# Reading a minibinder's interface with an ASCH domain protein

The surface our binder covers has three parts: the exposed edge of a β-strand, a helix near the N-terminus, and an acidic loop. It belongs to an ASCH domain-containing protein from Eubacterium, and the binder is a 70-residue minibinder. No binding was measured here: every structure and outcome is computed.

The target: MSAEELWNEFIQKYNINENKFEAWAFGENTKELTKLVLKGIKTATSSLYVLYENELLPKVDEYSILLDEYGNAKCIIKNKKVEIISFNKITEEHAFLEGESDRTLSTWRKIHQSFFTRCLEEKGMTFDEKMLVVCEQFNVVYKQ

The starting binder: MARIYYLIEVREVEDAEGRRYRAVTSYQYDARGNYLMTVLRLYRGPQRAAVFRFRDGRLIDAQFYELEDQ

Predicted starting complex, target first:
Amino acid sequence: MSAEELWNEFIQKYNINENKFEAWAFGENTKELTKLVLKGIKTATSSLYVLYENELLPKVDEYSILLDEYGNAKCIIKNKKVEIISFNKITEEHAFLEGESDRTLSTWRKIHQSFFTRCLEEKGMTFDEKMLVVCEQFNVVYKQ
Amino acid sequence: MARIYYLIEVREVEDAEGRRYRAVTSYQYDARGNYLMTVLRLYRGPQRAAVFRFRDGRLIDAQFYELEDQ
């Protein structure tokens, strides 16, 4: 199912007036993280602010369609909170909402430092604990 | 995968035989705001009637579906 087909089902069923959404997939562990979102375990995500460059930043109330590892649309999420926080100030609550592994801050830091380092190296950059992280909290608002 | 932005327009259209369709047009952009493609979907009620894909101002794909009459 395409993102547009899932969106059409959603807006028809609930009479949604919004006409904009994004579609994306998790940058790694796509299958596992998508499952966590569908189970309601993962309700937050993190990305590096510096890697947005000239890209649009996420906003509260924006809709996103989450894609699986094959690019198939799996659910629609709606942002409820967006904060920009330095990596070294990420909270235990945020790590818990991200839902990965044991949901602890310690594990969150290991996973995300490893992932962010790889992303930065592709751009010729180096990880720094003071780098700003775009933190999004969301709810699943539709799935088949 | 890279983040794709979608802008949706919905309108009612009519073919030469007077049959009405709900036309759902998506305009797709990359994360920097650059236009990528347009997809036009025609529906009769819940049934998908056609899908047209446009890139660089050109039709690149068209798919037609059988409709069930009631």

The binder's first strand pairs with the target's edge, with backbone hydrogen bonds from binder I4, Y6 and I8 to target A23, F21 and N19, respectively. Its other strands face the target helix around E4, E5 and N8. Each variant is compared with the parent, the best design so far.

## 1. A31H

What would you expect if we made the edit A31H in a binder loop?

Prediction: Weaker binding, probably.

In the parent, A31 rests against target E55 and shares a backbone hydrogen bond with target L56. With histidine, the binder cannot be placed reliably. Such a close backbone approach may leave little room for a ring, and A31 stays.

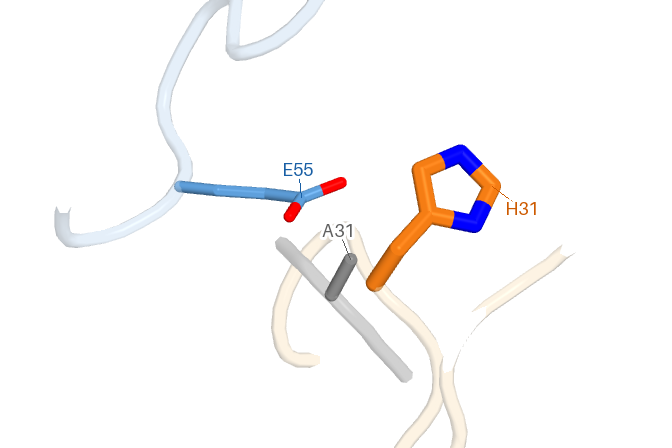
A31H beside target E55, with the old side chain gray, the new one orange and the target blue, as in all close-ups. Dashes in these pictures mark polar contacts in a single prediction; the text goes by what most predictions agree on, which may be fewer bonds.

## 2. R3Q and R32L

Where does a variant with the loop edits R3Q and R32L stand against the parent?

Prediction: Far behind.

Binder R3 forms a salt bridge with target E22 and lies against W24, while binder R32 pairs with target E53. Neither replacement is charged, and no dependable complex emerges. Lost attraction to an acidic surface is a plausible cause, though we cannot divide the blame.

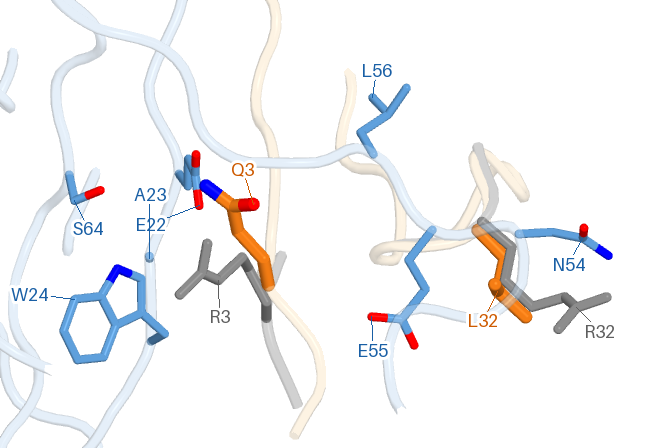
R3Q and R32L, overlaid on the parent's pose, near target E22, W24 and E55.

## 3. Y5A

Is Y5A, on the binder's first strand, better than the parent, worse or the same?

Prediction: Much worse.

The tyrosine touches both E22 on the target's strand and L56 in its loop. Cut back to alanine, it leaves the binder's position uncertain. This single edit suggests that the gap between strand and loop needs a side chain with reach.

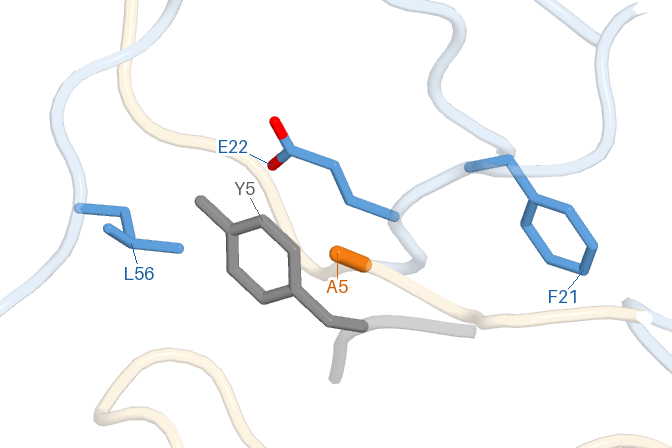
Y5A, overlaid on the parent's pose, with target F21, E22 and L56.

## 4. R22Y and A31V

What would you expect from R22Y together with A31V?

Prediction: Much weaker binding.

From the binder's second strand, R22 hydrogen-bonds to target N8 and leans on Q12. The variant has no convincing placement. A rigid ring may suit that polar patch poorly, or branched valine may crowd target E55, as histidine may have done.

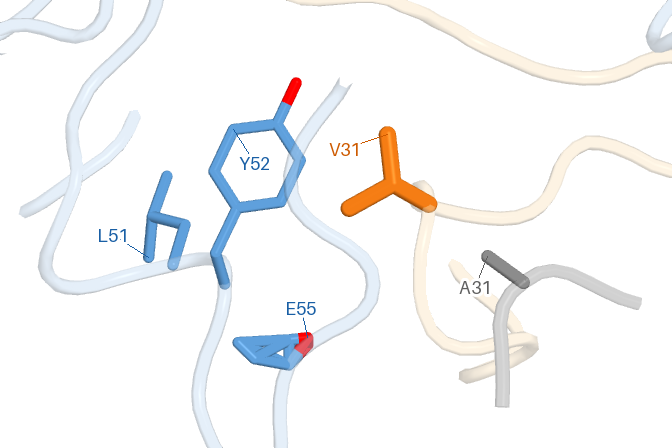
A31V with target L51, Y52 and E55.

## 5. A2E and L7E

Where would you place a variant carrying A2E and L7E?

Prediction: Ahead of the parent.

Binder position 2, in a loop, only grazes target A23 before and after. Position 7, on the first strand, keeps its contact with target K20. Glutamate may complement that lysine's charge, although no salt bridge appears. Binder M1 loses contact with target G71, and binder Y43 with target N8. Both edits pass into the new parent.

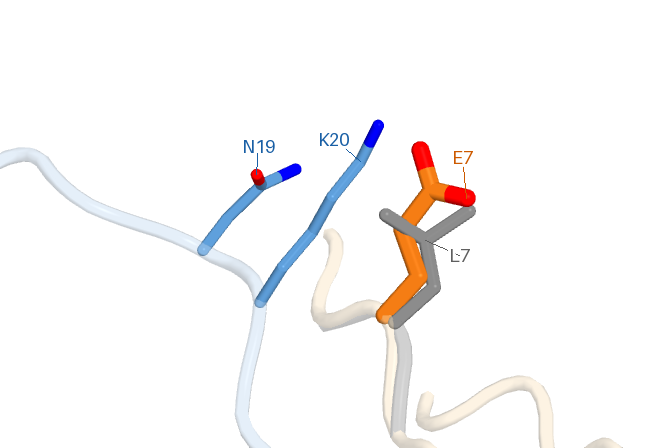
L7E beside target N19 and K20.

## 6. R22K and S26N

Do the second-strand edits R22K and S26N leave the binder better, worse or the same?

Prediction: Far worse.

Binder R22 hydrogen-bonds to target N8, and binder S26 to target E4. The edits conserve charge and polarity, yet the docking becomes unreliable. Perhaps length and shape matter here, since chemically similar residues put their polar atoms in different places.

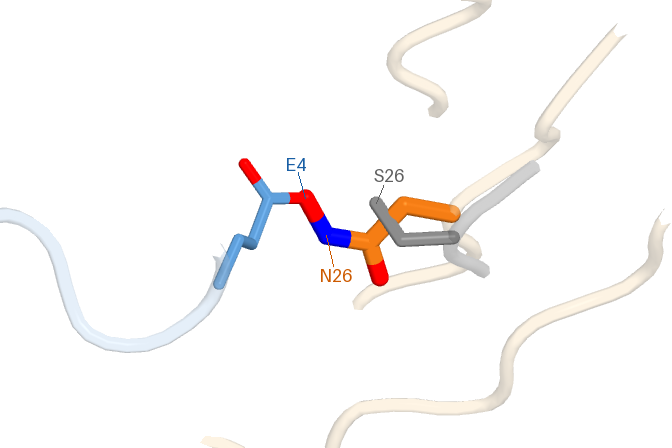
S26N beside target E4.

## 7. Y6L and S26Y

What should happen if we apply Y6L and S26Y?

Prediction: Expect far weaker binding.

Binder Y6 nestles against target E4, F21 and A23, linking helix and strand, and S26 also touches E4. Removing one ring and adding another nearby yields no trustworthy complex. Leucine may underfill the site, or the new tyrosine may crowd it.

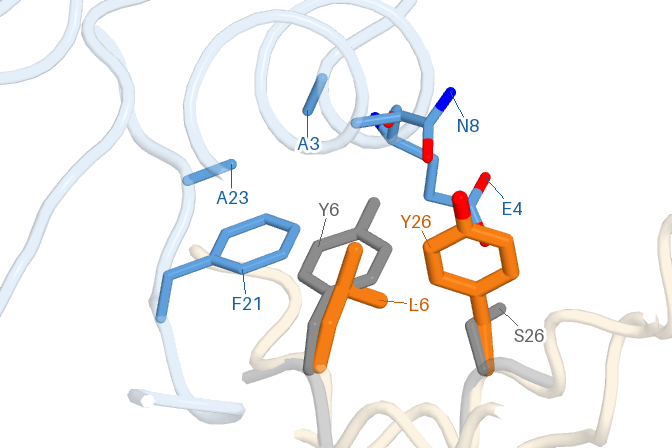
Y6L and S26Y, overlaid on the parent's pose, with target E4, N8, F21 and A23.

## 8. R3Y

Where does R3Y alone stand relative to the parent?

Prediction: A long way behind.

Tyrosine could in principle lie against target W24 as the arginine does, but it cannot form the salt bridge with target E22. The binder finds no clear seat, which suggests that bulk is no substitute for arginine's charge and flexibility.

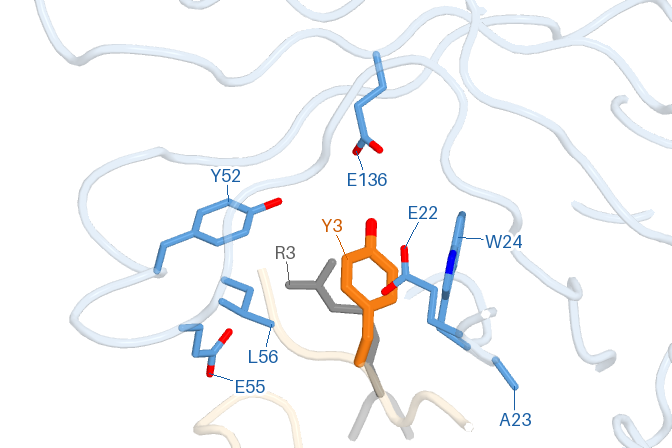
R3Y, overlaid on the parent's pose, with target residues including E22 and W24.

## 9. Y5R and R32E

Is the variant with Y5R and R32E better, worse or the same?

Prediction: Worse.

Binder R5 replaces tyrosine's hydrogen bond to target E22 with a salt bridge and also bonds to the backbone of target L56. Binder E32 gives up the salt bridge to target E53 and the contact with E55, touching N54 instead. An acid facing an acidic loop may cost more than R5 offers, but the effects are not separated.

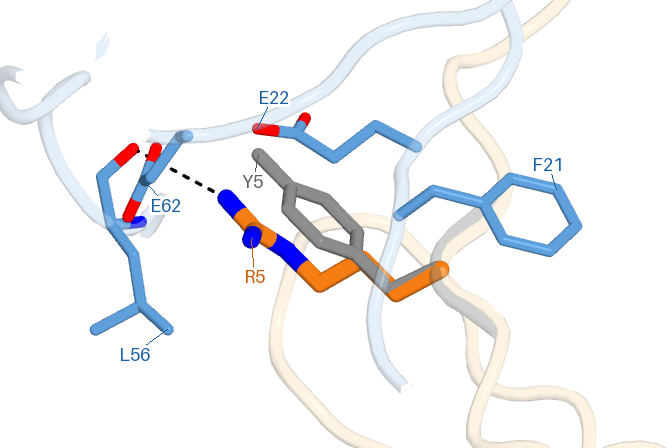
Y5R with target F21, E22, L56 and E62.

## 10. E2F and R3I

What would you expect from E2F and R3I in the binder's opening loop?

Prediction: Much weaker binding, most likely.

Binder E2 hardly meets the target, whereas R3 engages target E22 and W24. With both made hydrophobic, the bound arrangement is uncertain. Losing arginine would fit the R3Y result, though phenylalanine may contribute.

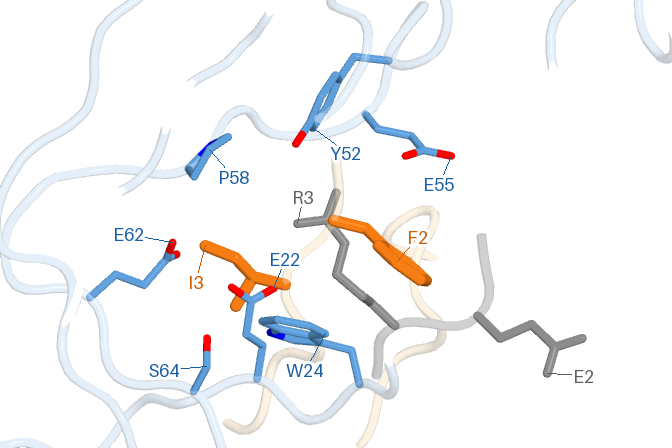
R3I and E2F, overlaid on the parent's pose, near target E22, W24 and E55.

## 11. R3L and R32S

Where does the pairing of R3L and R32S fall?

Prediction: Far behind the parent.

Leucine and serine cannot reproduce the salt bridges to target E22 and E53, and the variant has no well-defined placement. Polar, aromatic and aliphatic replacements for binder R3 have all accompanied large setbacks, although only R3Y isolates the position.

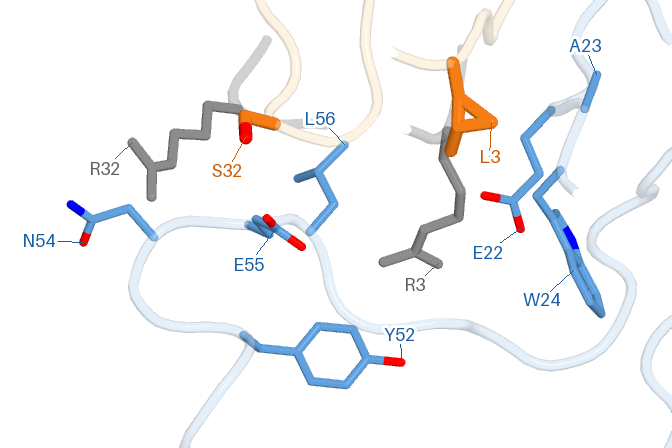
R3L and R32S, overlaid on the parent's pose, near target E22, W24, N54 and E55.

## 12. E2L

Is E2L better than the parent, worse or the same?

Prediction: About the same.

Like glutamate, leucine merely brushes target A23. It also grazes target W24, which binder M1 now contacts. The parent keeps E2, but its charge seems dispensable, hinting that L7E mattered more in variant 5.

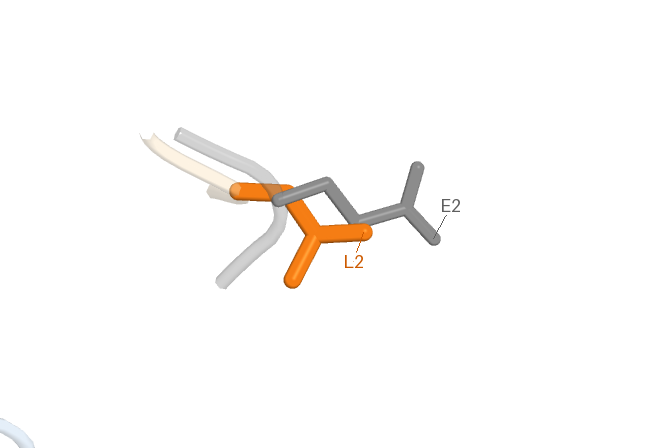
E2L, with no target residue near enough to be drawn.

## 13. I4M and Y6W

What would you expect from I4M and Y6W on the first strand?

Prediction: Far weaker binding.

Both positions keep their backbone hydrogen bonds, and W6 adds a hydrogen bond to target E4 and contact with E22. Elsewhere, binder R22 loses its bond to target N8, and binder R32 trades its salt bridge with target E53 for contact with N54. The new side chains may shift the binder, so local gains can mislead.

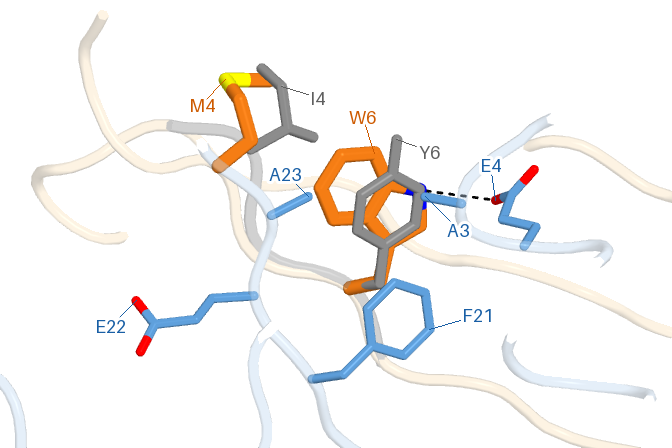
Y6W and I4M with target E4, F21, E22 and A23.

## 14. R22N and Q28N

Where does the variant with R22N and Q28N stand?

Prediction: Behind the parent.

Both edits shorten second-strand side chains that hydrogen-bond to the target helix. Binder N22 loses target N8 and finds no lasting partner, while binder N28 only skims target E4. Asparagine can form such bonds, but apparently lacks the reach here.

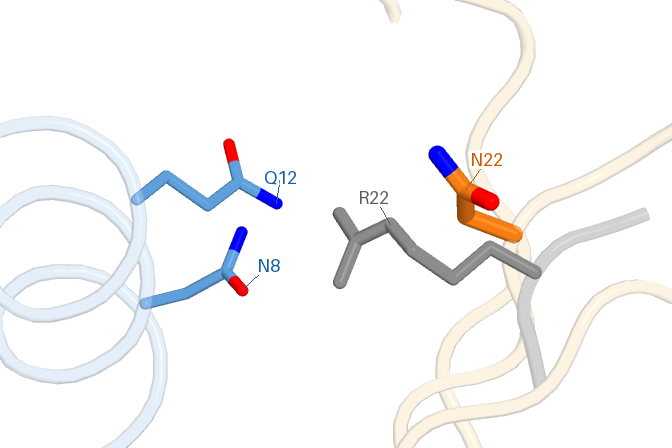
R22N with target N8 and Q12.

## 15. R41H

Is R41H, on the binder's third strand, better, worse or the same?

Prediction: Better.

Histidine still rests on target E4 but gives up arginine's salt bridge. Meanwhile, binder Y6 gains contact with target A3, and binder I8 with target W7. The shorter residue may let the sheet settle more closely on the helix. H41 joins the parent.

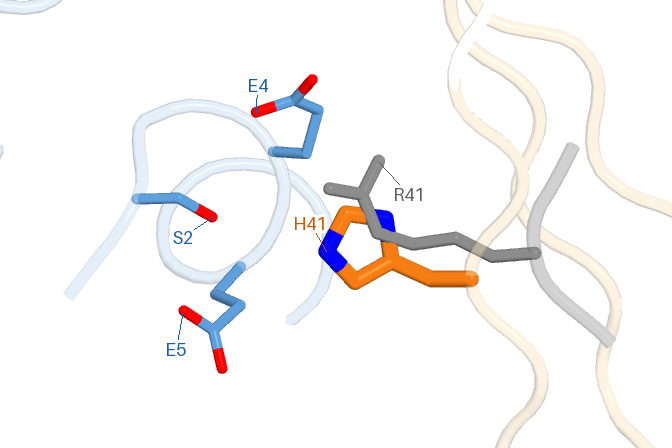
R41H with target S2, E4 and E5.

## 16. Y6W and I8V

What should we expect from Y6W combined with I8V?

Prediction: Much weaker binding.

In the parent, Y6 sits among target A3, E4, F21 and A23, and I8 meets W7, N19 and F21. The variant cannot be docked with any assurance. Tryptophan may be too large, as variant 13 also hints, but it is tested alone in neither.

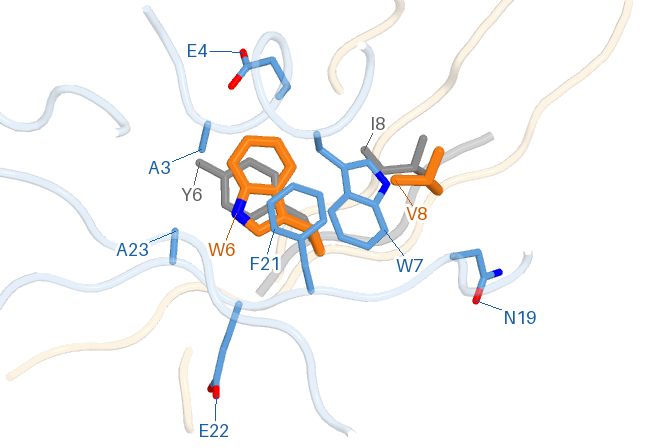
Y6W and I8V with target E4, W7, N19, F21 and A23.

## 17. I4Y and E66V

Where would you put I4Y with E66V?

Prediction: Far behind the parent.

Binder Y4 preserves the backbone bond to target A23, and loop position 66 has no stable target contact in either form. However, binder Y5 loses its hydrogen bond to target E22, and binder Y6 its contact with target A3. One of the edits may disturb how the first strand sits.

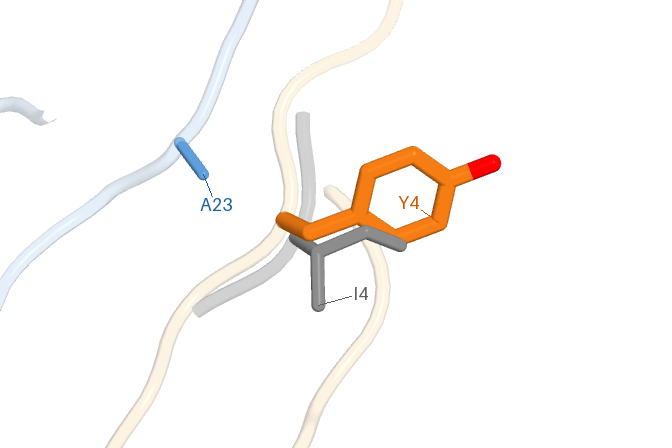
I4Y beside target A23.

## 18. I4Y

Is I4Y by itself better than the parent, worse or the same?

Prediction: Much worse.

So this edit suffices without E66V. The backbone bond to target A23 survives, binder Y6 again leaves target A3, and binder R22 gains a hydrogen bond to target Q12. These small shifts do not explain so large a drop.

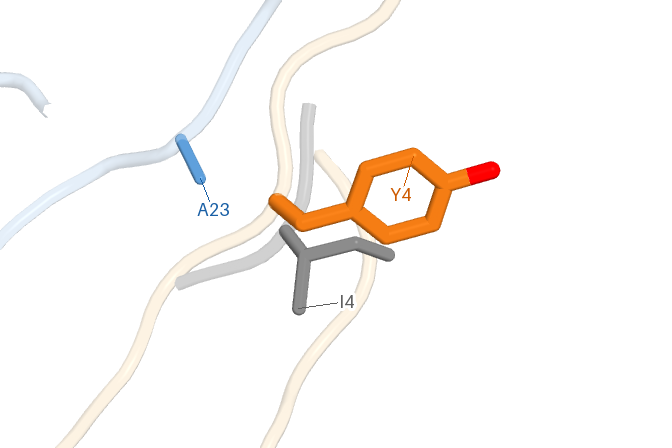
The single edit I4Y beside target A23.

## 19. I8S and R48L

What would you expect from I8S on the first strand and R48L on the fourth?

Prediction: Stronger binding, probably.

Binder S8 keeps the backbone bonding to target N19 but sheds isoleucine's packing against W7, N19 and F21. Binder L48 still touches target E5, without the salt bridge.

Around them, binder R22 moves its hydrogen bond from target N8 to Q12, and binder Y43 bonds to N8. Binder Y6 exchanges target A3 for E22, and binder S26 loses its bond to target E4. The sheet may fit the helix better this way, though neither edit can claim the credit alone. Both are kept.

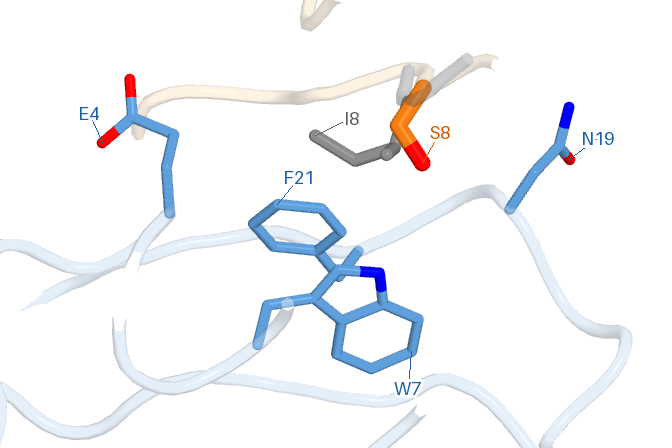
I8S with target E4, W7, N19 and F21.

## What does this target want?

Variant 19 is the best design overall, predicted to be far better than the start. It carries A2E, L7E, I8S, R41H and R48L.

Its sequence: MERIYYESEVREVEDAEGRRYRAVTSYQYDARGNYLMTVLHLYRGPQLAAVFRFRDGRLIDAQFYELEDQ

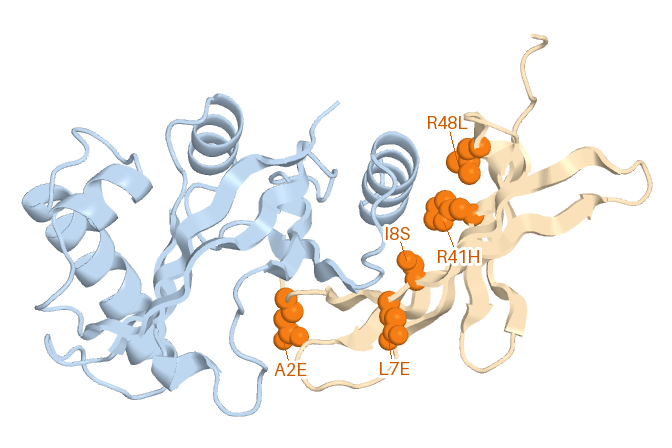
The final complex, with the target pale blue, the binder pale orange and side chains that differ from the start as orange spheres.

The predictions favor a binder strand paired with the target's edge through the backbones of positions 4, 6 and 8. The clearest side-chain preferences are arginine at 3, against target E22 and W24, isoleucine over tyrosine at 4, and tyrosine over alanine at 5. Paired edits also support tyrosine at 6 and glutamate at 7, beside target K20. Position 8 accepts serine, at least alongside L48, and position 2 takes glutamate or leucine.

Facing the target helix, the predictions favor long hydrogen-bonding side chains at binder positions 22 and 28, with Y43 meeting target N8. Not every acid needs an opposing charge: binder H41 and L48 rest on target E4 and E5 without salt bridges. Beside target E55, binder position 31 seems best kept small.

The predictions argue against replacing binder R3, truncating Y5, or placing tyrosine at 4 or histidine at 31. More tentatively, because the edits come in pairs, they discourage resizing Y6, enlarging S26, shortening R22 or Q28, and putting an acid at 32.